# Nanobody edits at a loop-rich site on 3-octaprenyl-4-hydroxybenzoate carboxy-lyase

A lone arginine stands out among the aromatic, aliphatic and polar residues of this site on the target, 3-octaprenyl-4-hydroxybenzoate carboxy-lyase from Gammaproteobacteria. The binder is a 122-residue nanobody. All structures and binding outcomes here are computational estimates, and none has been measured.

Target sequence: MPILQKQFPEIVDFYLPPEGCSYRLAVVTIKKQYPGHAKRVMMGVWSFLRQFMYTKFVIVCDDDVNARDWNDVIWAITTRMDPARDTVMVENTPIDYLDFASPVSGLGSKMGLDATNKWPGKPSASGVVRS

Starting nanobody: EVKLVESGGGLVQPGGSLRLSCAASGFTFDDAQHAWYRQTPGKQRDLVADIGINGMTYYGDSVKGRFTISRDNTKNTVYLQMNSLKPEDTAVYYCTAKPLFGDGQLDGRDSWGQGTQVTVSS

Modelled complex:
Amino acid sequence: MPILQKQFPEIVDFYLPPEGCSYRLAVVTIKKQYPGHAKRVMMGVWSFLRQFMYTKFVIVCDDDVNARDWNDVIWAITTRMDPARDTVMVENTPIDYLDFASPVSGLGSKMGLDATNKWPGKPSASGVVRS
Amino acid sequence: EVKLVESGGGLVQPGGSLRLSCAASGFTFDDAQHAWYRQTPGKQRDLVADIGINGMTYYGDSVKGRFTISRDNTKNTVYLQMNSLKPEDTAVYYCTAKPLFGDGQLDGRDSWGQGTQVTVSS
């Protein structure tokens, strides 16, 4: 069992799609247990193993999503995210030297997408709906 | 060195079955995701099936319900069980591996086997 999964036993699937060209995109499915859980998982992916220090994009979904099926992943993004609330941007991070899109060689930003279902809460501007 | 060796291909009649095997060595098998691709001459490689380190799977629409990917971590082997074979399934089948953890290279490209021919004809 990889050490990342021992530290994050909630991870159901961890997928590096070929469309992500190397390690630049990871799709992670989790058994969500508390508010903000997806963000903790994003930080774990970026910090824990050396080969993921260059991962620009992390998409975190619930365990009812097949990380290996783009239709499921896109469905989760479009139905479970508010982009302003659920996007994590981290500036001035290590980026692969060969990443053509990087604004500075070896240095750029990362984006995390929290496409998990948000926990129920009081109806509000930040409300979380649980199905 | 990473090495993937496919076997189990051959000639089979429509409606028949074959089981492909992919023996892997040169990396930590348990920490890799694996896939089967197929290629007809002159065409692009198509994803047939994909399996993750925890056993989650994905299938291309044309094979869903007929093919089953599996892995045996004790034998470092990936399998593709192909049932109800059709002439359209005729192709060279390739096994792939992508290590997800460990001290591998950062390029992240899949390793590929040499392929095994599957021919479905009457």
């Amino acid at each position: 069992m990889p050490i990342l999964q021992k530290q994050f036993p909630e991870i159901v699937d961890f997928y590096l799609p070929p469309e992500g060209c190397s390690y630049r995109l990871a799709v992670v499915t989790i058994k969500k247990q508390y508010p903000g859980h997806a963000k903790r998982v994003m930080m774990g992916v970026w910090s824990f193993l050396r080969q993921f220090m260059y991962t620009k994009f992390v998409i975190v979904c619930d365990d009812d999503v097949n990380a290996r099926d783009w239709n499921d992943v896109i469905w989760a993004i479009t139905t479970r995210m508010d982009p302003a609330r659920d996007t994590v941007m981290v500036e001035n991070t290590p980026i692969d030297y060969l990443d053509f899109a990087s604004p500075v060689s070896g240095l750029g930003s990362k984006m995390g997408l929290d496409a998990t279902n948000k926990w129920p809460g009081k109806p509000s501007a930040s409300g979380v709906v649980r199905s | 060195e990473v090495k993937l060796v496919e076997s189990g291909g051959g000639l089979v009649q429509p409606g028949g079955s074959l089981r492909l095997s992919c023996a892997a060595s040169g990396f930590t098998f348990d920490d890799a995701q694996h896939a089967w691709y197929r290629q007809t001459p002159g065409k692009q490689r198509d994803l047939v099936a994909d399996i993750g380190i925890n056993g989650m799977t994905y299938y291309g629409d044309s094979v869903k319900g007929r093919f089953t990917i599996s892995r045996d971590n004790t034998k470092n082997t990936v399998y593709l069980q192909m049932n109800s074979l059709k002439p359209e399934d005729t192709a060279v089948y390739y096994c792939t591996a992508k290590p997800l953890f460990g001290d591998g290279q950062l390029d992240g490209r899949d390793s590929w086997g040499q392929g095994t021919q599957v021919t479905v004809s009457s």

Numbering runs sequentially along each chain, without an antibody scheme. Each step edits the incumbent, the best nanobody so far.

## 1. M56F

M56F is predicted to weaken binding, so the start remains the incumbent. In CDR2, Met56 lies against target Asp13, whereas the variant has no reliable placement. A rigid ring may fit here less easily than flexible methionine.

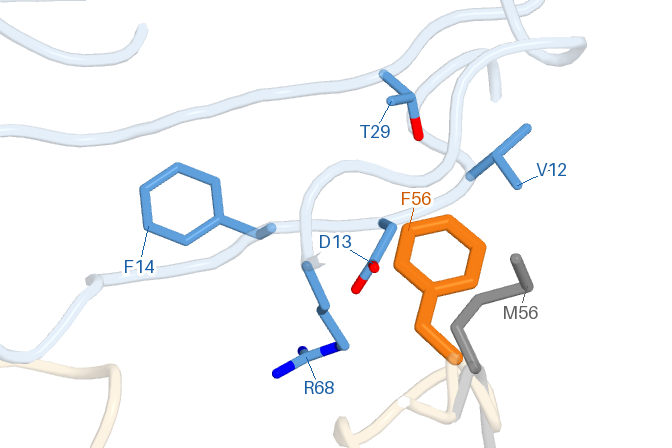
M56F overlaid on the earlier pose, with the old side chain gray, the new one orange and target residues, including Val12 and Asp13, blue. Each close-up shows one of several predicted models, with close polar atoms joined by dashes; some don't hold up in repeat predictions, and the text doesn't count them.

## 2. G108L

With G108L, computed binding goes down, and glycine stays. Gly108 in CDR3 only grazes target Ser22 and Tyr23. The variant's pose is uncertain, but leucine could crowd the loop or restrict its backbone.

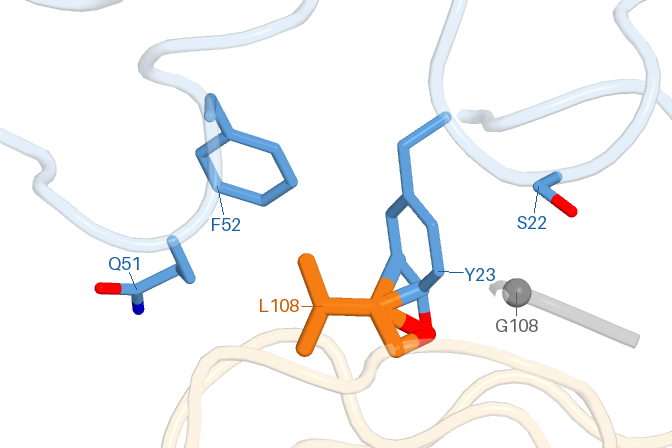
G108L with target Ser22, Tyr23, Gln51 and Phe52.

## 3. G102S and L106W

The pair G102S and L106W comes out behind in the prediction and is dropped. Both CDR3 positions meet target Gln51, Gly102 faintly and Leu106 through packing. Added bulk may be unwelcome, though without a dependable pose or separate variants neither edit can be blamed.

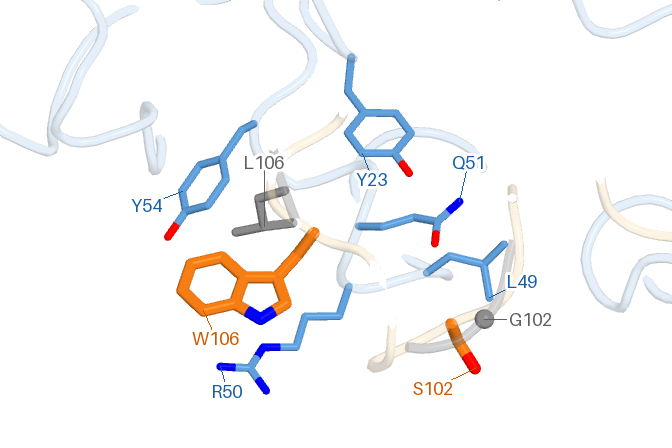
L106W and G102S with target residues including Gln51 and Tyr54.

## 4. L106P

The L106P variant is predicted to bind worse and is set aside. Leu106 rests on target Gln51, while proline's contacts cannot be assigned. Its shorter reach or constrained backbone may disturb that packing.

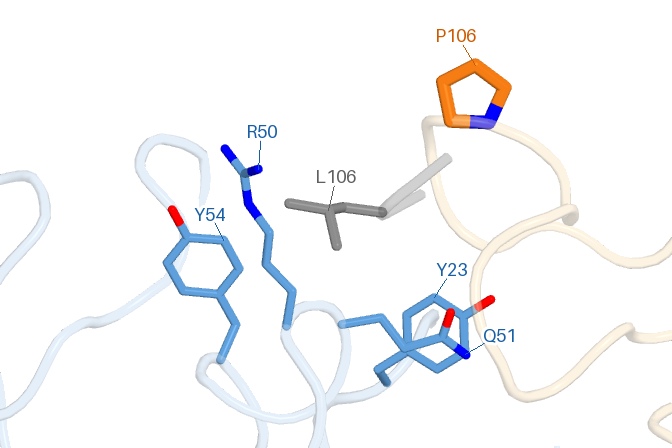
L106P on the earlier pose, with target Tyr23, Arg50, Gln51 and Tyr54.

## 5. L100T and D107N

Under L100T and D107N, the modelled interaction gets much weaker, and neither is kept. In CDR3, Leu100 packs against target Leu16 and makes a backbone hydrogen bond to Gln51, while binder Asp107 makes one to target Ser22. No convincing complex emerges. Smaller, more polar threonine could sacrifice hydrophobic contact, but this step cannot separate the edits.

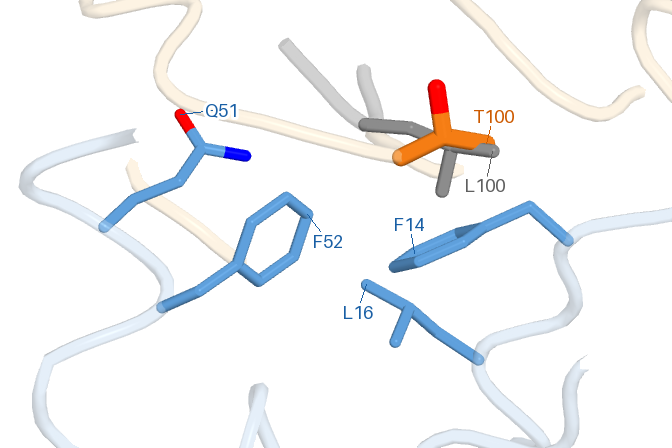
L100T on the earlier pose, with target Phe14, Leu16, Gln51 and Phe52.

## 6. Q105W

Q105W lowers computed binding, leaving the incumbent unchanged. Gln105 in CDR3 has no persistent target partner, and the variant cannot be placed securely, so contacts do not explain the loss.

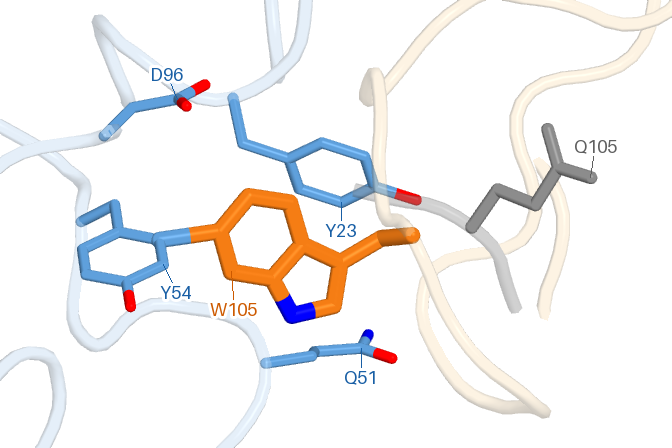
Q105W with target Tyr23, Gln51, Tyr54 and Asp96.

## 7. Q33L

Q33L falls far behind in the prediction and is discarded. Gln33 in CDR1 lies against target Tyr15 and hydrogen-bonds to the backbone of Leu16. The variant's geometry is unresolved, but a leucine side chain cannot make that bond, which plausibly accounts for the drop.

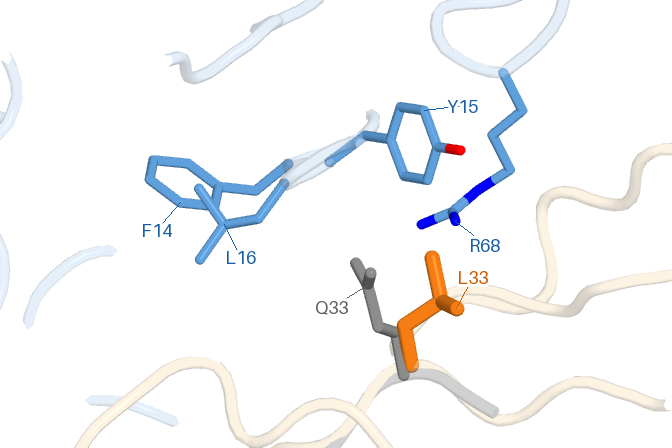
Q33L on the earlier pose, with target Phe14, Tyr15, Leu16 and Arg68.

## 8. D50S and I53L

Together, D50S and I53L are predicted to weaken binding sharply, and the incumbent stands. In CDR2, Asp50 forms a salt bridge with the site's arginine, Arg68, while Ile53 merely brushes target Gln5 and Arg68. The variant lacks a trustworthy pose. Losing the charge pair is a likely cause, though the edits are not separated.

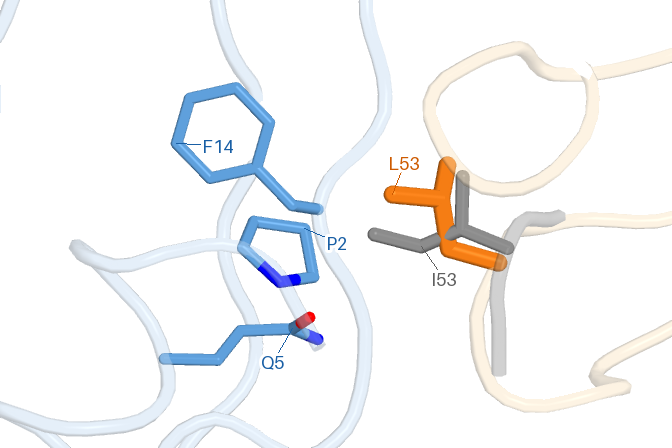
I53L on the earlier pose, with target Pro2, Gln5 and Phe14.

## 9. T57D

Computed binding goes down with T57D, so threonine stays. Thr57 in CDR2 makes a backbone hydrogen bond to target Asn66. Aspartate could in principle keep it, and with the new arrangement uncertain, the loss is unexplained.

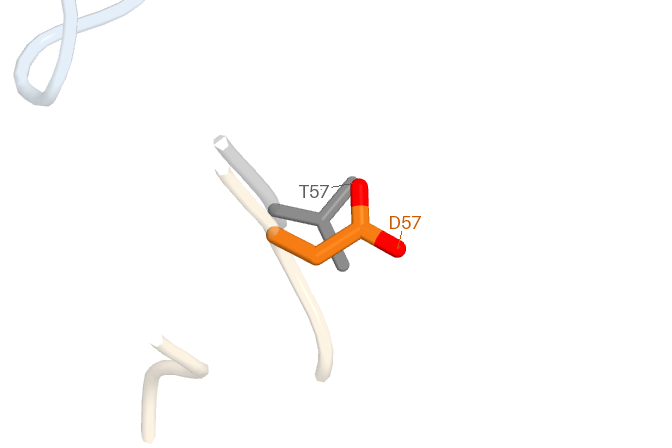
T57D, with no target residue near enough to draw.

## 10. D107N

D107N alone is predicted to bind worse and is not retained. Asparagine need not break the backbone bond to target Ser22, and no reliable pose shows what changes. The drop is smaller than in step 5, suggesting that L100T adds its own cost there.

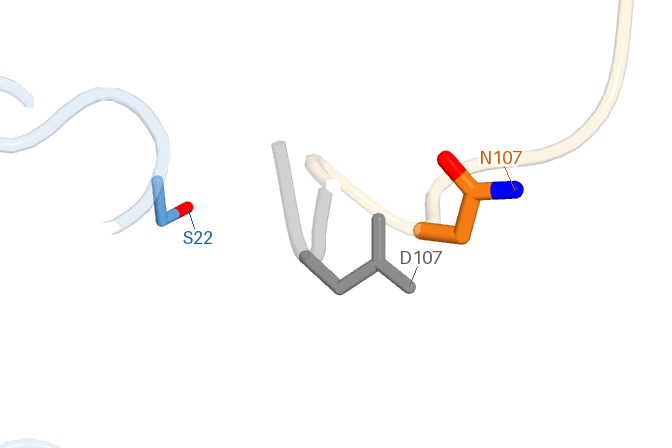
D107N on the earlier pose, with target Ser22.

## 11. N54F

N54F is predicted to strengthen binding greatly, and this variant becomes the incumbent. Asn54 in CDR2 hydrogen-bonds to the backbone of target Val12, whereas phenylalanine packs across Pro2, Gln5, Ile11, Val12 and Asp13. Covering this partly nonpolar patch appears to outweigh the lost bond. Elsewhere, binder Ile53 gains packing against target Pro2, Met56 against target Val12, and Gly102 adds a backbone hydrogen bond to target Gln51.

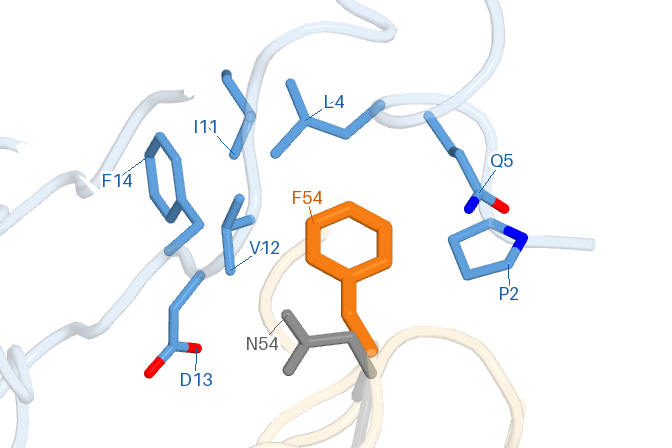
N54F with target residues including Pro2, Gln5, Ile11, Val12 and Asp13.

## 12. D30F and Q33I

D30F with Q33I comes out far behind the new incumbent in the prediction, and both are dropped. Asp30 in CDR1 scarcely reaches target Met1 and Pro2, while Gln33 engages target Tyr15 and the Leu16 backbone. The variant has no settled pose. As in step 7, a nonpolar residue replaces the hydrogen-bonding amide, a plausible cause, although D30F may contribute.

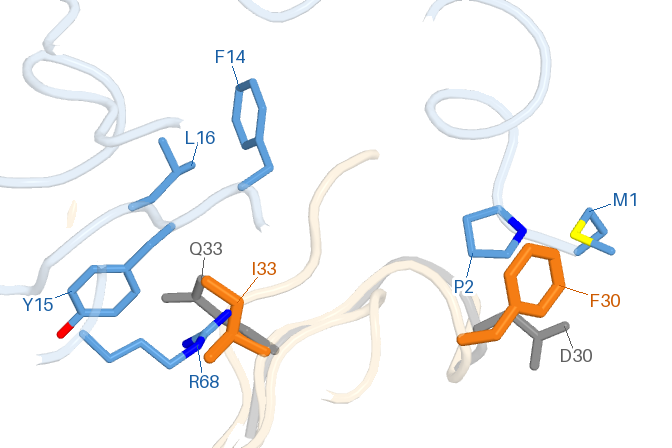
Q33I and D30F on the earlier pose, with target residues including Met1, Pro2, Tyr15 and Leu16.

## 13. F54E

The modelled interaction gets much weaker with F54E, so phenylalanine stays. Its ring covers target Pro2, Gln5 and Ile11 through Asp13, while glutamate's contacts are undetermined. Glutamate probably gives up that packing and may also repel Asp13.

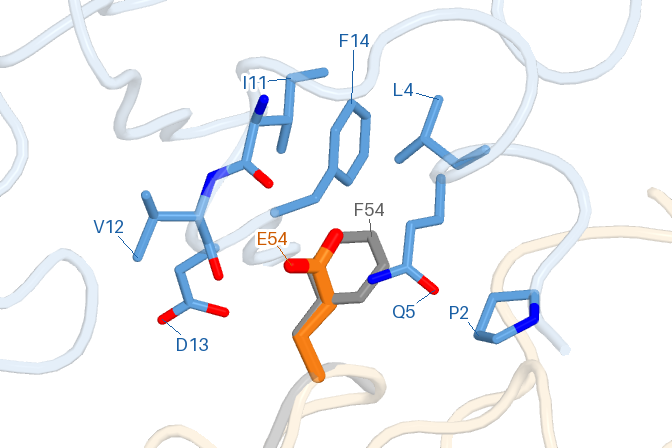
F54E on the earlier pose, with target residues including Pro2, Gln5, Ile11 and Asp13.

## 14. D30N and D107P

Computed binding goes up with D30N and D107P, and both join N54F in the incumbent. Binder position 30 goes from grazing target Met1 and Pro2 to no lasting contact. Asp107 by now only skims target Tyr23, whereas proline nestles against Leu16, Tyr23, Gln51 and Phe52. Its nonpolar ring seems suited to this largely hydrophobic cluster, though neither edit is tested alone.

Binder Lys98 also gains packing with target Ser22 and a hydrogen bond to its backbone. In exchange, the binder loses Ile53's packing against Pro2, Leu106's against Gln51, and Pro99's backbone bond to Tyr23.

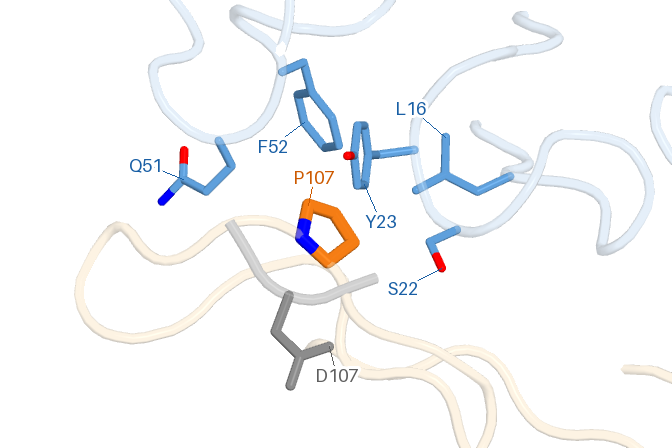
D107P with target Leu16, Ser22, Tyr23, Gln51 and Phe52.

## 15. K98D

The K98D variant is predicted to bind far worse, and lysine is retained. Lys98 in CDR3 lies against target Leu16 and Ser22 and hydrogen-bonds to the latter's backbone. Aspartate only brushes Leu16 and Tyr23, probably because it is shorter, and its side chain cannot donate that bond. New packing of binder Phe101 against target Leu49 does not compensate.

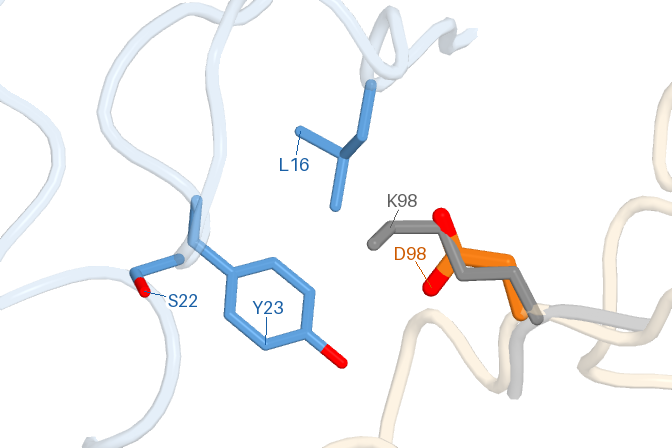
K98D with target Leu16, Ser22 and Tyr23.

## The resulting design and the target's preferences

The best design carries D30N, N54F and D107P. It is predicted to bind far better than the start, with moderate confidence in its modelled interface.

Final nanobody: EVKLVESGGGLVQPGGSLRLSCAASGFTFNDAQHAWYRQTPGKQRDLVADIGIFGMTYYGDSVKGRFTISRDNTKNTVYLQMNSLKPEDTAVYYCTAKPLFGDGQLPGRDSWGQGTQVTVSS

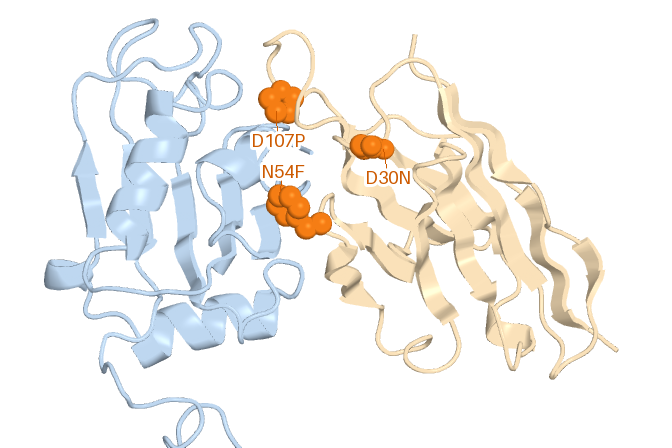
The final complex, with the target pale blue, the binder pale orange and side chains that differ from the start as orange spheres.

The predictions favor nonpolar rings at two binder positions: Phe54, which in the final model rests on target Leu4 and Gln5, and Pro107, introduced alongside Asn30, against the cluster around target Tyr23 and Phe52. They also favor side chains that hydrogen-bond to the target backbone, glutamine at 33 and long lysine at 98. Paired edits suggest keeping acidic Asp50 opposite target Arg68 and hydrophobic Leu100 against target Leu16. Binder Met56, Thr57 and Leu106 complete the interface with the unedited aromatics Tyr58 and Phe101.

The computed results argue against aliphatic residues at binder position 33, acids at 54, 57 or 98, proline at 106 and asparagine at 107. Extra bulk at 56, 105 or 108, or at 102 and 106 together, is likewise disfavored. A larger hydrophobic side chain appears to help only where the target offers a matching surface.